Mutating an antibody Fv against ribosomal protein bS6

A binder for this site must cover exposed strands and loops where hydrophobic side chains lie among lysines and glutamates. Burying the hydrophobic groups can be favorable, but any charged or polar group stripped of water along the way needs a new partner. The target was small ribosomal subunit protein bS6 from Candidatus Shapirobacteria. All structures and binding outcomes described here were computed, not measured.

Target sequence: MKESNYKYEVIVALNPKTESKDKEKTIKLIEDKVTSMAFSINNRENLGNKELAYKIKGLEKGDFWVFTIGGDKPIKSAEFKLFLNRDLQVIRYLILKI

Starting Fv: VH: QVQLQQSGPELVRPGASVKMSCKASGYTFTNYVMHWVKQRPGQALEWIGMIDPEDGETTLNQKFRGKATLNVDKSSNTAYMQLSSLTSEDSAVYYCARRQSRGSYWGQGTTLTVSS VL: DIQMTQSPASLSASVGETVTITCRASENVFFILTWYQQKQGKSPQLLVYNIDKLAEGVPSRFSGSGSGTQFSLKINSLQPEDFGGYFCQHRGEDSITFGGGTKLEVK

Folding the sequences together gives this model.
Amino acid sequence: MKESNYKYEVIVALNPKTESKDKEKTIKLIEDKVTSMAFSINNRENLGNKELAYKIKGLEKGDFWVFTIGGDKPIKSAEFKLFLNRDLQVIRYLILKI
Amino acid sequence: QVQLQQSGPELVRPGASVKMSCKASGYTFTNYVMHWVKQRPGQALEWIGMIDPEDGETTLNQKFRGKATLNVDKSSNTAYMQLSSLTSEDSAVYYCARRQSRGSYWGQGTTLTVSS
Amino acid sequence: DIQMTQSPASLSASVGETVTITCRASENVFFILTWYQQKQGKSPQLLVYNIDKLAEGVPSRFSGSGSGTQFSLKINSLQPEDFGGYFCQHRGEDSITFGGGTKLEVK
């Protein structure tokens, strides 16, 4: 199996009050966006609800998810951030090159 | 097995430049970002920057802009860091490191002594 | 701009004691914290990643915890090999910040 030349950890905090069905849709949309950018998803991990450093829109916690992704070209960071910023369930995110 | 083998200790005069190396083995060199870290004796670690060996793209800590220059040689699987305009504040151990989610790999460190 | 304030800077303890080291972030946004051990004269070794996940081969007497801006590393029932340096690390997209470190010495 071929290792990718460009790897990232994508950390997403979701609104913890979101119904399970809507969380599943959001996760699927994130995964589909990743694959549409020609990246594979090597791992997905739910870290659970964690306290935020301060309240965000009345929320004291986020539901944290970590995706490990890989591709053969640099991620289109601006495009991916625009996609994440438009999703109402995504509170915060971080894209870390590894 | 992953190994990062760093170049030997350096003793230099103030105002000079030094170039140190980090040779990678046991993995595909171009597939992972290489980090550089400074540690003065008895003090905390300080992140210098990172370089992607695939395309040479670098990101430096603002504190080290103008001080450190990062490069790679893909053919020898070696990362390089050059430090310029050396002062006694640059005396430290310098580490290269490759990170992964559940582990990290560090070189053994290169000791730099800047002495007048 | 994130600063990591680590405490205590030094700590004396005996074999068998339990100790806790803390890191506090200066900023309002935080995602992931990592803990390292560093023996004198050696390169750092990963202990805990993603706040509370033990790295491979790390004994279960180590545990990480915390959220928000405050995080802890706990070492239950200290062993002789546990004395040395400890520090936390936060990683942003364009920067890495280390805590100031804790020197754990035998009493």
């Amino acid at each position: 199996m071929k290792e990718s030349n460009y790897k990232y950890e994508v950390i997403v905090a979701l609104n913890p009050k979101t119904e399970s069905k809507d969380k599943e849709k959001t996760i699927k949309l994130i995964e589909d966006k990743v694959t549409s950018m020609a990246f594979s998803i090597n791992n997905r991990e739910n870290l659970g609800n964690k306290e935020l450093a301060y309240k965000i829109k009345g929320l004291e916690k986020g539901d944290f998810w970590v995706f490990t992704i890989g591709g053969d070209k640099p991620i289109k960071s601006a495009e991916f951030k625009l996609f994440l910023n438009r999703d109402l369930q995504v509170i915060r995110y971080l894209i870390l090159k590894i | 097995q992953v190994q990062l083998q760093q170049s030997g200790p350096e003793l230099v005069r103030p105002g000079a430049s030094v170039k140190m190396s980090c040779k990678a083995s046991g993995y595909t060199f171009t597939n992972y970002v290489m980090h550089w870290v400074k540690q003065r004796p008895g003090q905390a670690l300080e992140w210098i920057g990172m370089i992607d060996p695939e395309d040479g793209e670098t990101t430096l800590n603002q504190k080290f802009r103008g001080k450190a220059t990062l490069n790679v040689d893909k053919s020898s699987n070696t990362a390089y860091m050059q430090l310029s305009s050396l002062t006694s504040e640059d005396s430290a151990v310098y580490y290269c490191a490759r990170r992964q989610s559940r582990g990290s790999y560090w070189g053994q460190g290169t000791t730099l002594t800047v002495s007048s | 701009d994130i600063q990591m304030t680590q405490s205590p800077a030094s700590l004396s303890a005996s074999v068998g004691e339990t100790v806790t080291i803390t890191c506090r972030a200066s900023e309002n946004v935080f995602f992931i914290l990592t803990w390292y051990q560093q023996k004198q004269g050696k390169s750092p070794q990963l202990l805990v990643y993603n706040i509370d996940k033990l790295a491979e081969g790390v004994p279960s007497r180590f545990s990480g915890s915390g959220s928000g801006t405050q995080f802890s590393l706990k070492i239950n029932s200290l062993q002789p090999e546990d004395f040395g340096g400890y520090f936390c690390q936060h990683r942003g997209e364009d920067s890495i910040t280390f805590g100031g470190g804790t020197k754990l010495e035998v009493k």

Residues are numbered sequentially along each chain. Binder residues are labeled VH or VL, and unlabeled residues belong to the target. Each candidate was made from, and compared with, the best design so far, called the reference.

1. For the VH R99L/VL K53Q variant, predicted binding improved. VH R99 in CDR-H3 had made no stable contact, whereas the leucine grazed I98 and neighboring VH Q100 now packed against that residue. In CDR-L2, VL K53 had only brushed E45 and L47, while the glutamine settled against L47. Shedding poorly paired charges beside hydrophobic residues may have helped, though neither mutation was tested alone. This candidate became the reference.

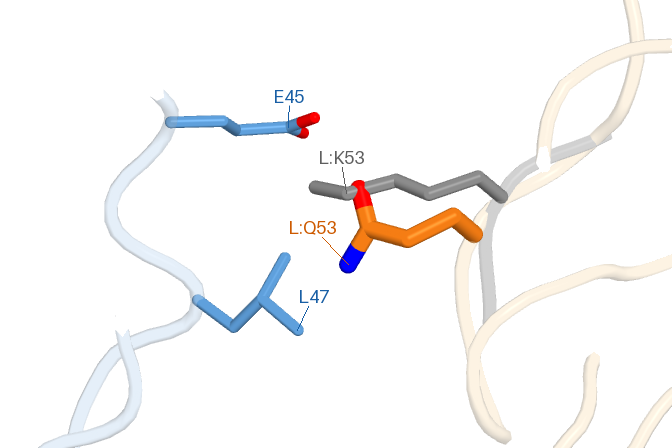
VL K53Q near target E45 and L47, with the old side chain in gray, the new one in orange and target residues in blue. Throughout, dashed lines are the polar contacts of just the one model drawn; the text counts only contacts that most of the models share.

2. Applied to the reference, VL G92F/E93M was predicted to disfavor binding strongly. VL E93 in CDR-L3 had formed a salt bridge with K81, hydrogen-bonded to the I95 backbone and lain along L94, I95 and L96. The mutant could not be docked with confidence, so its contacts are unknown. Methionine cannot form that salt bridge, and phenylalanine may have strained the loop at the former glycine. Both mutations were discarded.

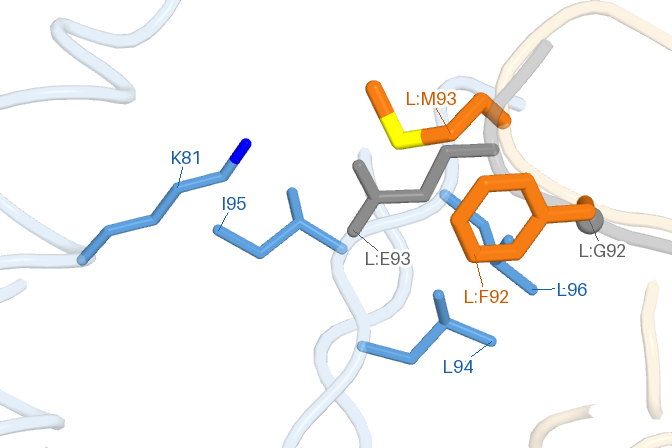
VL G92F/E93M with target K81, L94, I95 and L96.

3. With VH D55L, modelled target engagement fell. The CDR-H2 aspartate had hydrogen-bonded to Y6, while leucine could only rest against it. VH N31 gained contacts with S4 and N5, but VH E54 lost its packing on N5. Hydrophobic contact seemed a poor substitute for the hydrogen bond, and the aspartate stayed.

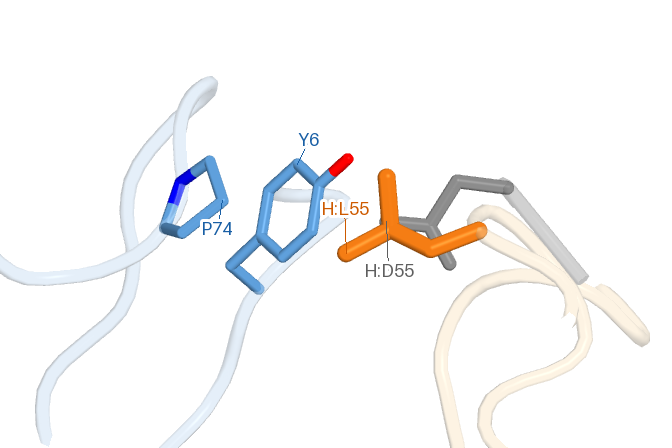
VH D55L with target Y6 and P74.

4. The VL F30S/F31Y mutant was expected to bind about as well as the reference. In CDR-L1, serine gave up the packing of VL F30 on A13, F64 and R92. Position 31 exchanged its contacts with I11 and F64 for F64, R92 and L94, so the tyrosine perhaps covered part of the vacated surface. The reference was retained.

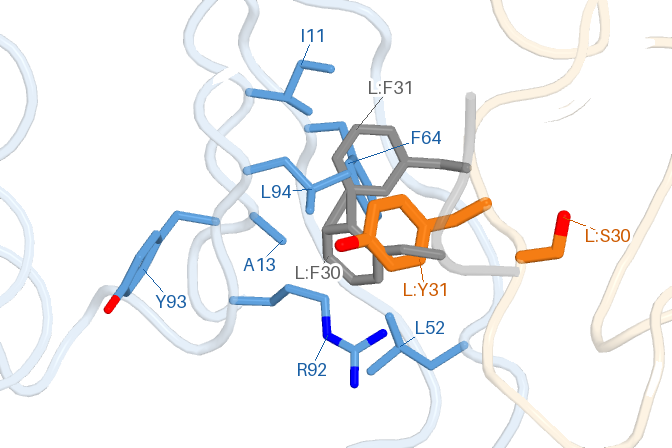
VL F30S/F31Y with target I11, A13, L52, F64, R92, Y93 and L94.

5. For VH N31D/Y32R, predicted binding deteriorated. In CDR-H1, VH N31 had hydrogen-bonded to E3 and VH Y32 to K7. The mutations put an aspartate beside E3 and an arginine beside K7, replacing those bonds with like-charge pairs. The arginine reached I98, but VH Q100 lost its contact there. Repulsion was the likely problem, and the pair was dropped.

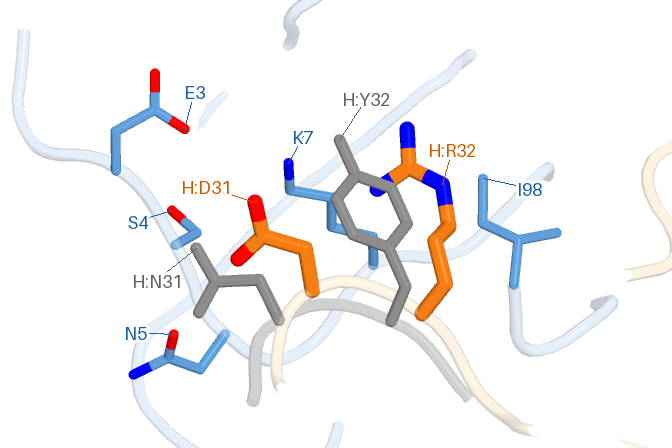
VH N31D/Y32R with target E3, S4, N5, K7 and I98.

6. VH N31S favored binding in the model. Asparagine had hydrogen-bonded to E3, whereas serine packed against it and bonded to the S4 backbone. Further hydrogen bonds appeared from VH T28 and VH Y32 to E3, and from VH T30 to N5. The smaller side chain probably let the whole loop fit the target's N-terminal segment better. This became the new reference.

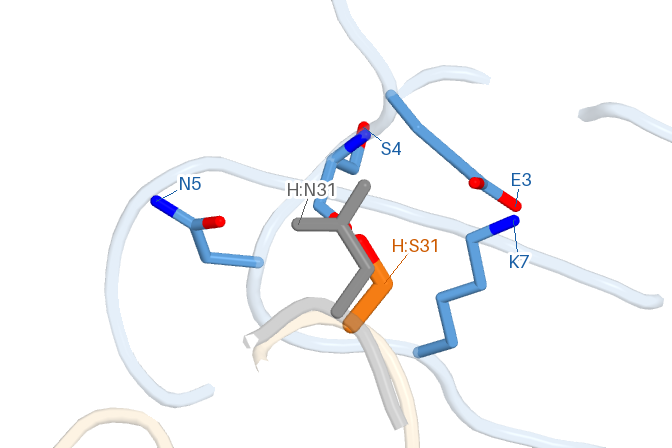
VH N31S with target E3, S4, N5 and K7.

7. The computed effect of VH T28H/VL G92W was weaker engagement. Histidine still touched E3 but lacked the threonine's hydrogen bond, and VH S31 and VH Y32 lost their hold on E3 too. The tryptophan packed on L94, where glycine had only skimmed L96. Disruption around E3 may have outweighed that gain, although the tryptophan could have carried its own cost. Neither mutation was kept.

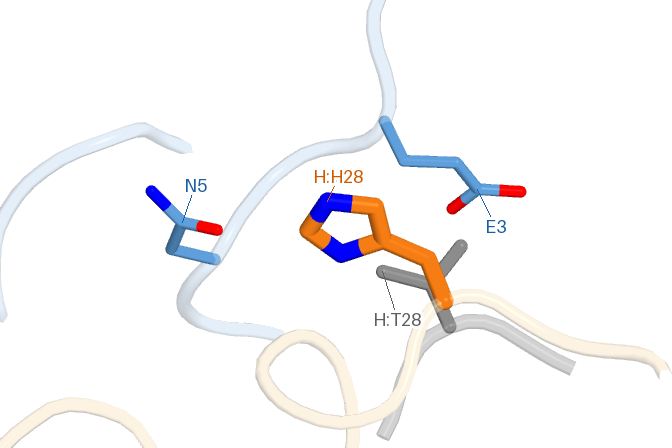
VH T28H with target E3 and N5.

8. The VH D55L mutant, now built on the reference containing VH S31, was expected to bind less tightly. Leucine again kept the packing on Y6 and forfeited the hydrogen bond, and this time the salt bridge between VH E57 and K97 also disappeared. The same outcome in both backgrounds strengthened the case for a hydrogen-bonding side chain here, so the aspartate remained.

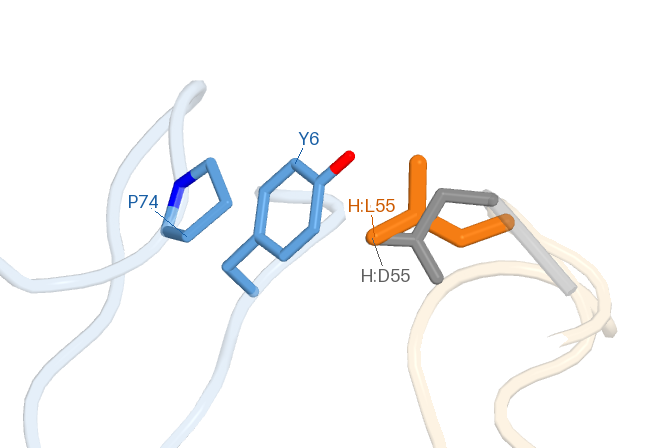
VH D55L in the VH S31 background, with target Y6 and P74.

9. For the VH D52N/E54F variant, predicted affinity rose. Position 52 traded a salt bridge with K97 for a hydrogen bond to the N5 backbone. Phenylalanine packed on N5 and Y6 as the glutamate had, but an aromatic ring plausibly suited Y6 better and cost less to remove from water. The separate contributions were unresolved, and both mutations entered the reference.

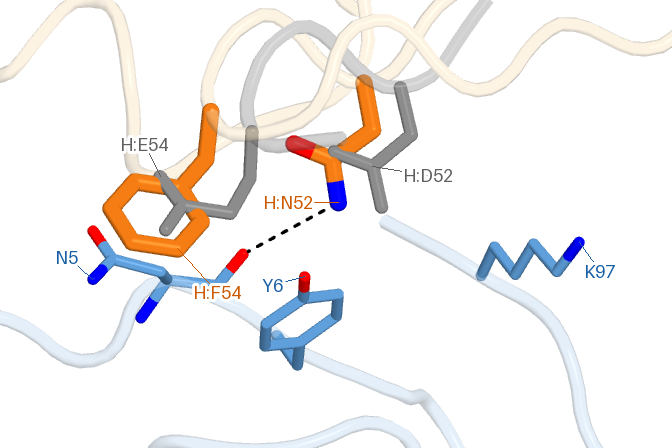
VH D52N/E54F with target N5, Y6 and K97.

10. Applied to the reference, VL N28I/F30V was predicted to be roughly neutral. Isoleucine added A53 to the existing Y54 contact. VL F30 had spread across I11, A13, F64, R92, Y93 and L94, of which valine kept only R92. VL F31, however, picked up A13, R92 and L94, again suggesting that a neighboring ring could compensate. The pair was not adopted.

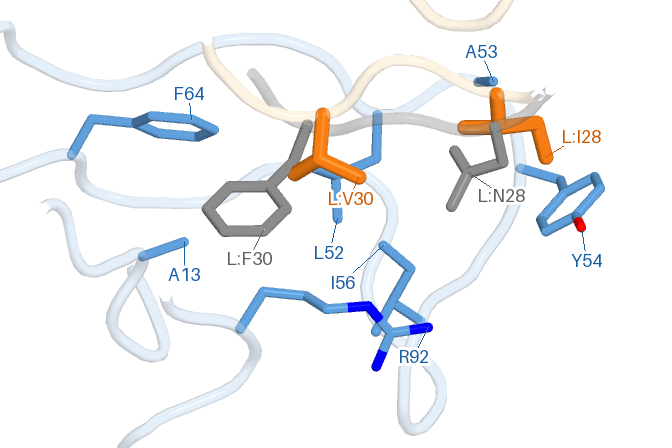
VL N28I/F30V with target A13, L52, A53, Y54, I56, F64 and R92.

11. With VH S31P/Y32T, modelled engagement declined. Proline lay along S4 through K7 but lost the serine's bond to the S4 backbone. Threonine scarcely reached K7 and I98, and the tyrosine's hydrogen bonds to E3 and K7 were gone. The bonds from VH T28 to E3 and from the VH S101 backbone to E9 also vanished. The added packing apparently could not replace this polar network, and the reference stood.

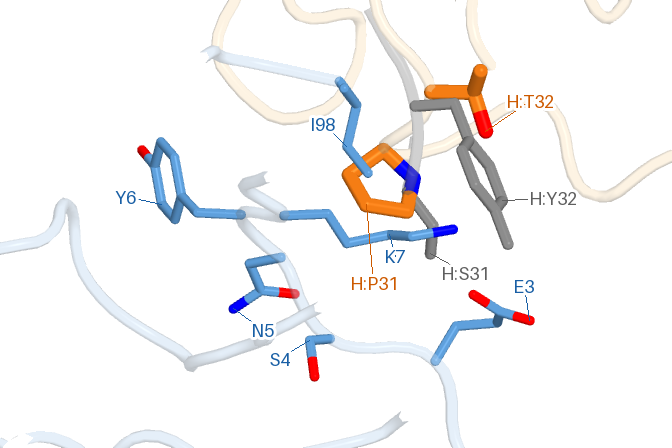
VH S31P/Y32T with target E3, S4, N5, Y6, K7 and I98.

12. The VH V33L/F54P mutant was expected to bind more weakly. Leucine preserved the valine's packing on K97 and I98 and its main-chain hydrogen bond to I98. Proline kept N5 but lost Y6, while VH N52 lost its bond to the N5 backbone and VH D55 its packing on Y6. This pattern pointed to a disturbed CDR-H2 without proving the proline responsible. Both mutations were set aside.

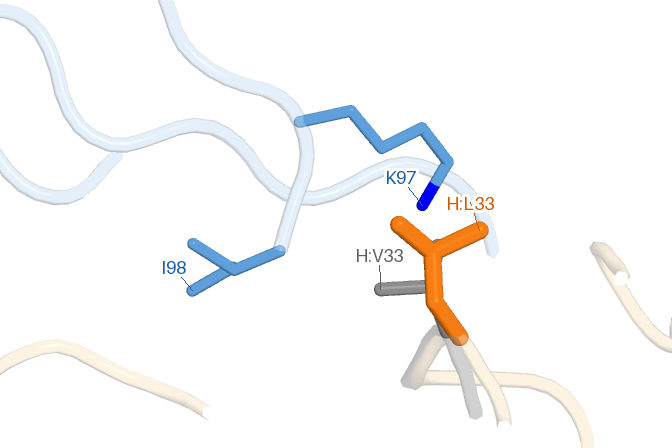
VH V33L with target K97 and I98.

13. For VL F31I/I32T, predicted binding improved. In this reference, VL F31 had no consistent contact, whereas isoleucine packed on I11, K50 and F64. Position 32 moved from I11 to L94, and framework residue VL S67 gained contact with E51. Compact, branched side chains may have fitted better beside the VL F30 ring. The pair was carried forward as the reference.

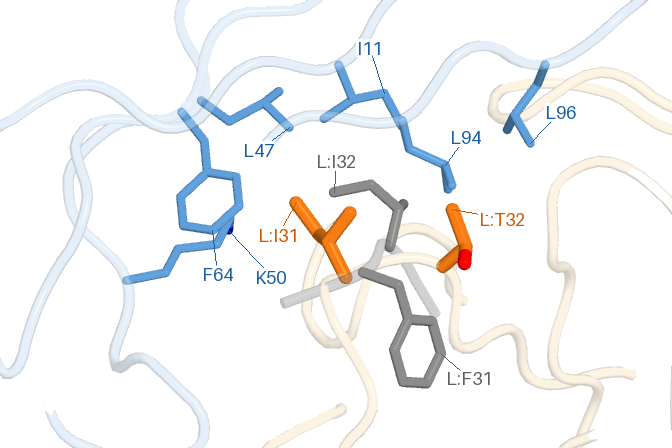
VL F31I/I32T with target I11, L47, K50, F64, L94 and L96.

14. VH V33Y was about neutral for computed binding. Tyrosine kept the same packing on K97 and I98 and the main-chain bond to I98, while VH M50 gained contact with K97. That bond needs no particular side chain, which may explain the tolerance. Valine was retained.

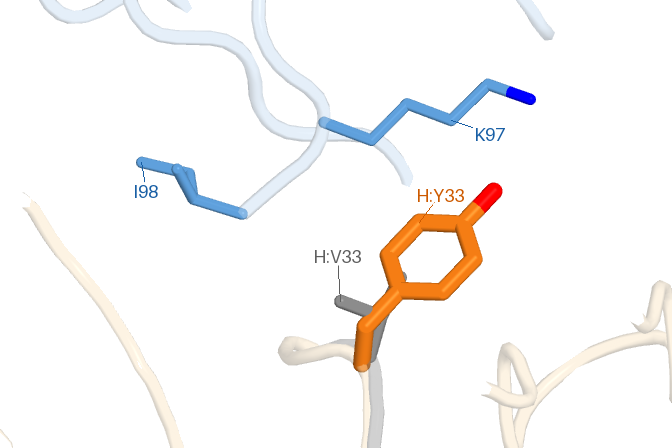
VH V33Y with target K97 and I98.

15. With VL Y49F, predicted engagement stayed comparable to the reference. This framework tyrosine had only grazed E45, and phenylalanine made no lasting contact. The hydroxyl appeared to contribute little, and the mutation was not kept.

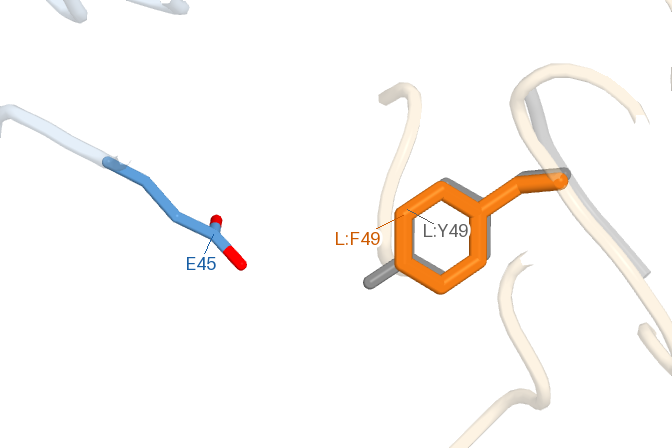
VL Y49F with target E45.

The best design overall was candidate 13, carrying VH N31S/D52N/E54F/R99L and VL F31I/I32T/K53Q. Its interface was modelled with confidence, and it was predicted to bind far better than the starting Fv.

Final Fv: VH: QVQLQQSGPELVRPGASVKMSCKASGYTFTSYVMHWVKQRPGQALEWIGMINPFDGETTLNQKFRGKATLNVDKSSNTAYMQLSSLTSEDSAVYYCARLQSRGSYWGQGTTLTVSS VL: DIQMTQSPASLSASVGETVTITCRASENVFITLTWYQQKQGKSPQLLVYNIDQLAEGVPSRFSGSGSGTQFSLKINSLQPEDFGGYFCQHRGEDSITFGGGTKLEVK

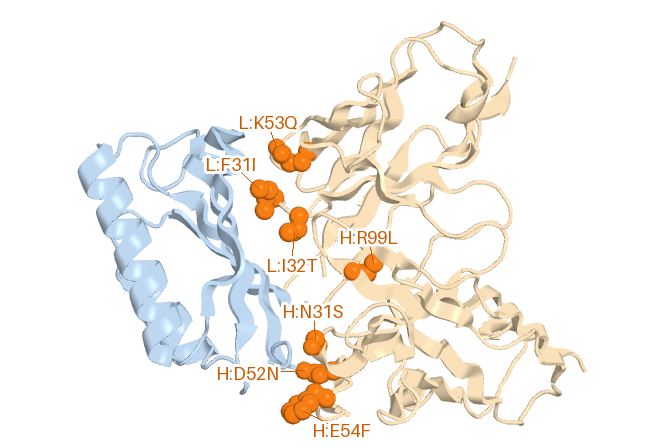
The whole final complex, with the target in pale blue, the binder in pale orange and side chains that differ from the start as orange spheres.

Along the target's N-terminal segment, the predictions favored hydrogen-bonding side chains: VH T28, T30, S31 and Y32 facing E3 through K7, and VH N52 and D55 facing N5 and Y6, with an aromatic ring at VH 54. Over the largely hydrophobic patch around I11, F64 and L94, they favored VL F30 followed by compact I31 and T32, though a ring at VL 31 seemed able to stand in for the one at VL 30. Uncharged VH L99 and VL Q53 were favored as a pair near I98 and L47. VH 33, which held I98 through its backbone, accepted valine or tyrosine.

The final model placed charges where they had partners: VL E93 with K81, VL D52 with K50 and VH R102 with E45. The predictions argued against like charges beside E3 and K7, and against trading hydrogen bonds for packing alone, most clearly at VH 55. Prolines at VH 31 or 54 and large rings at VL 92 also warranted caution, although each was tested only alongside another mutation. Above all, the predictions favored leaving the VL G92 and E93 pair intact.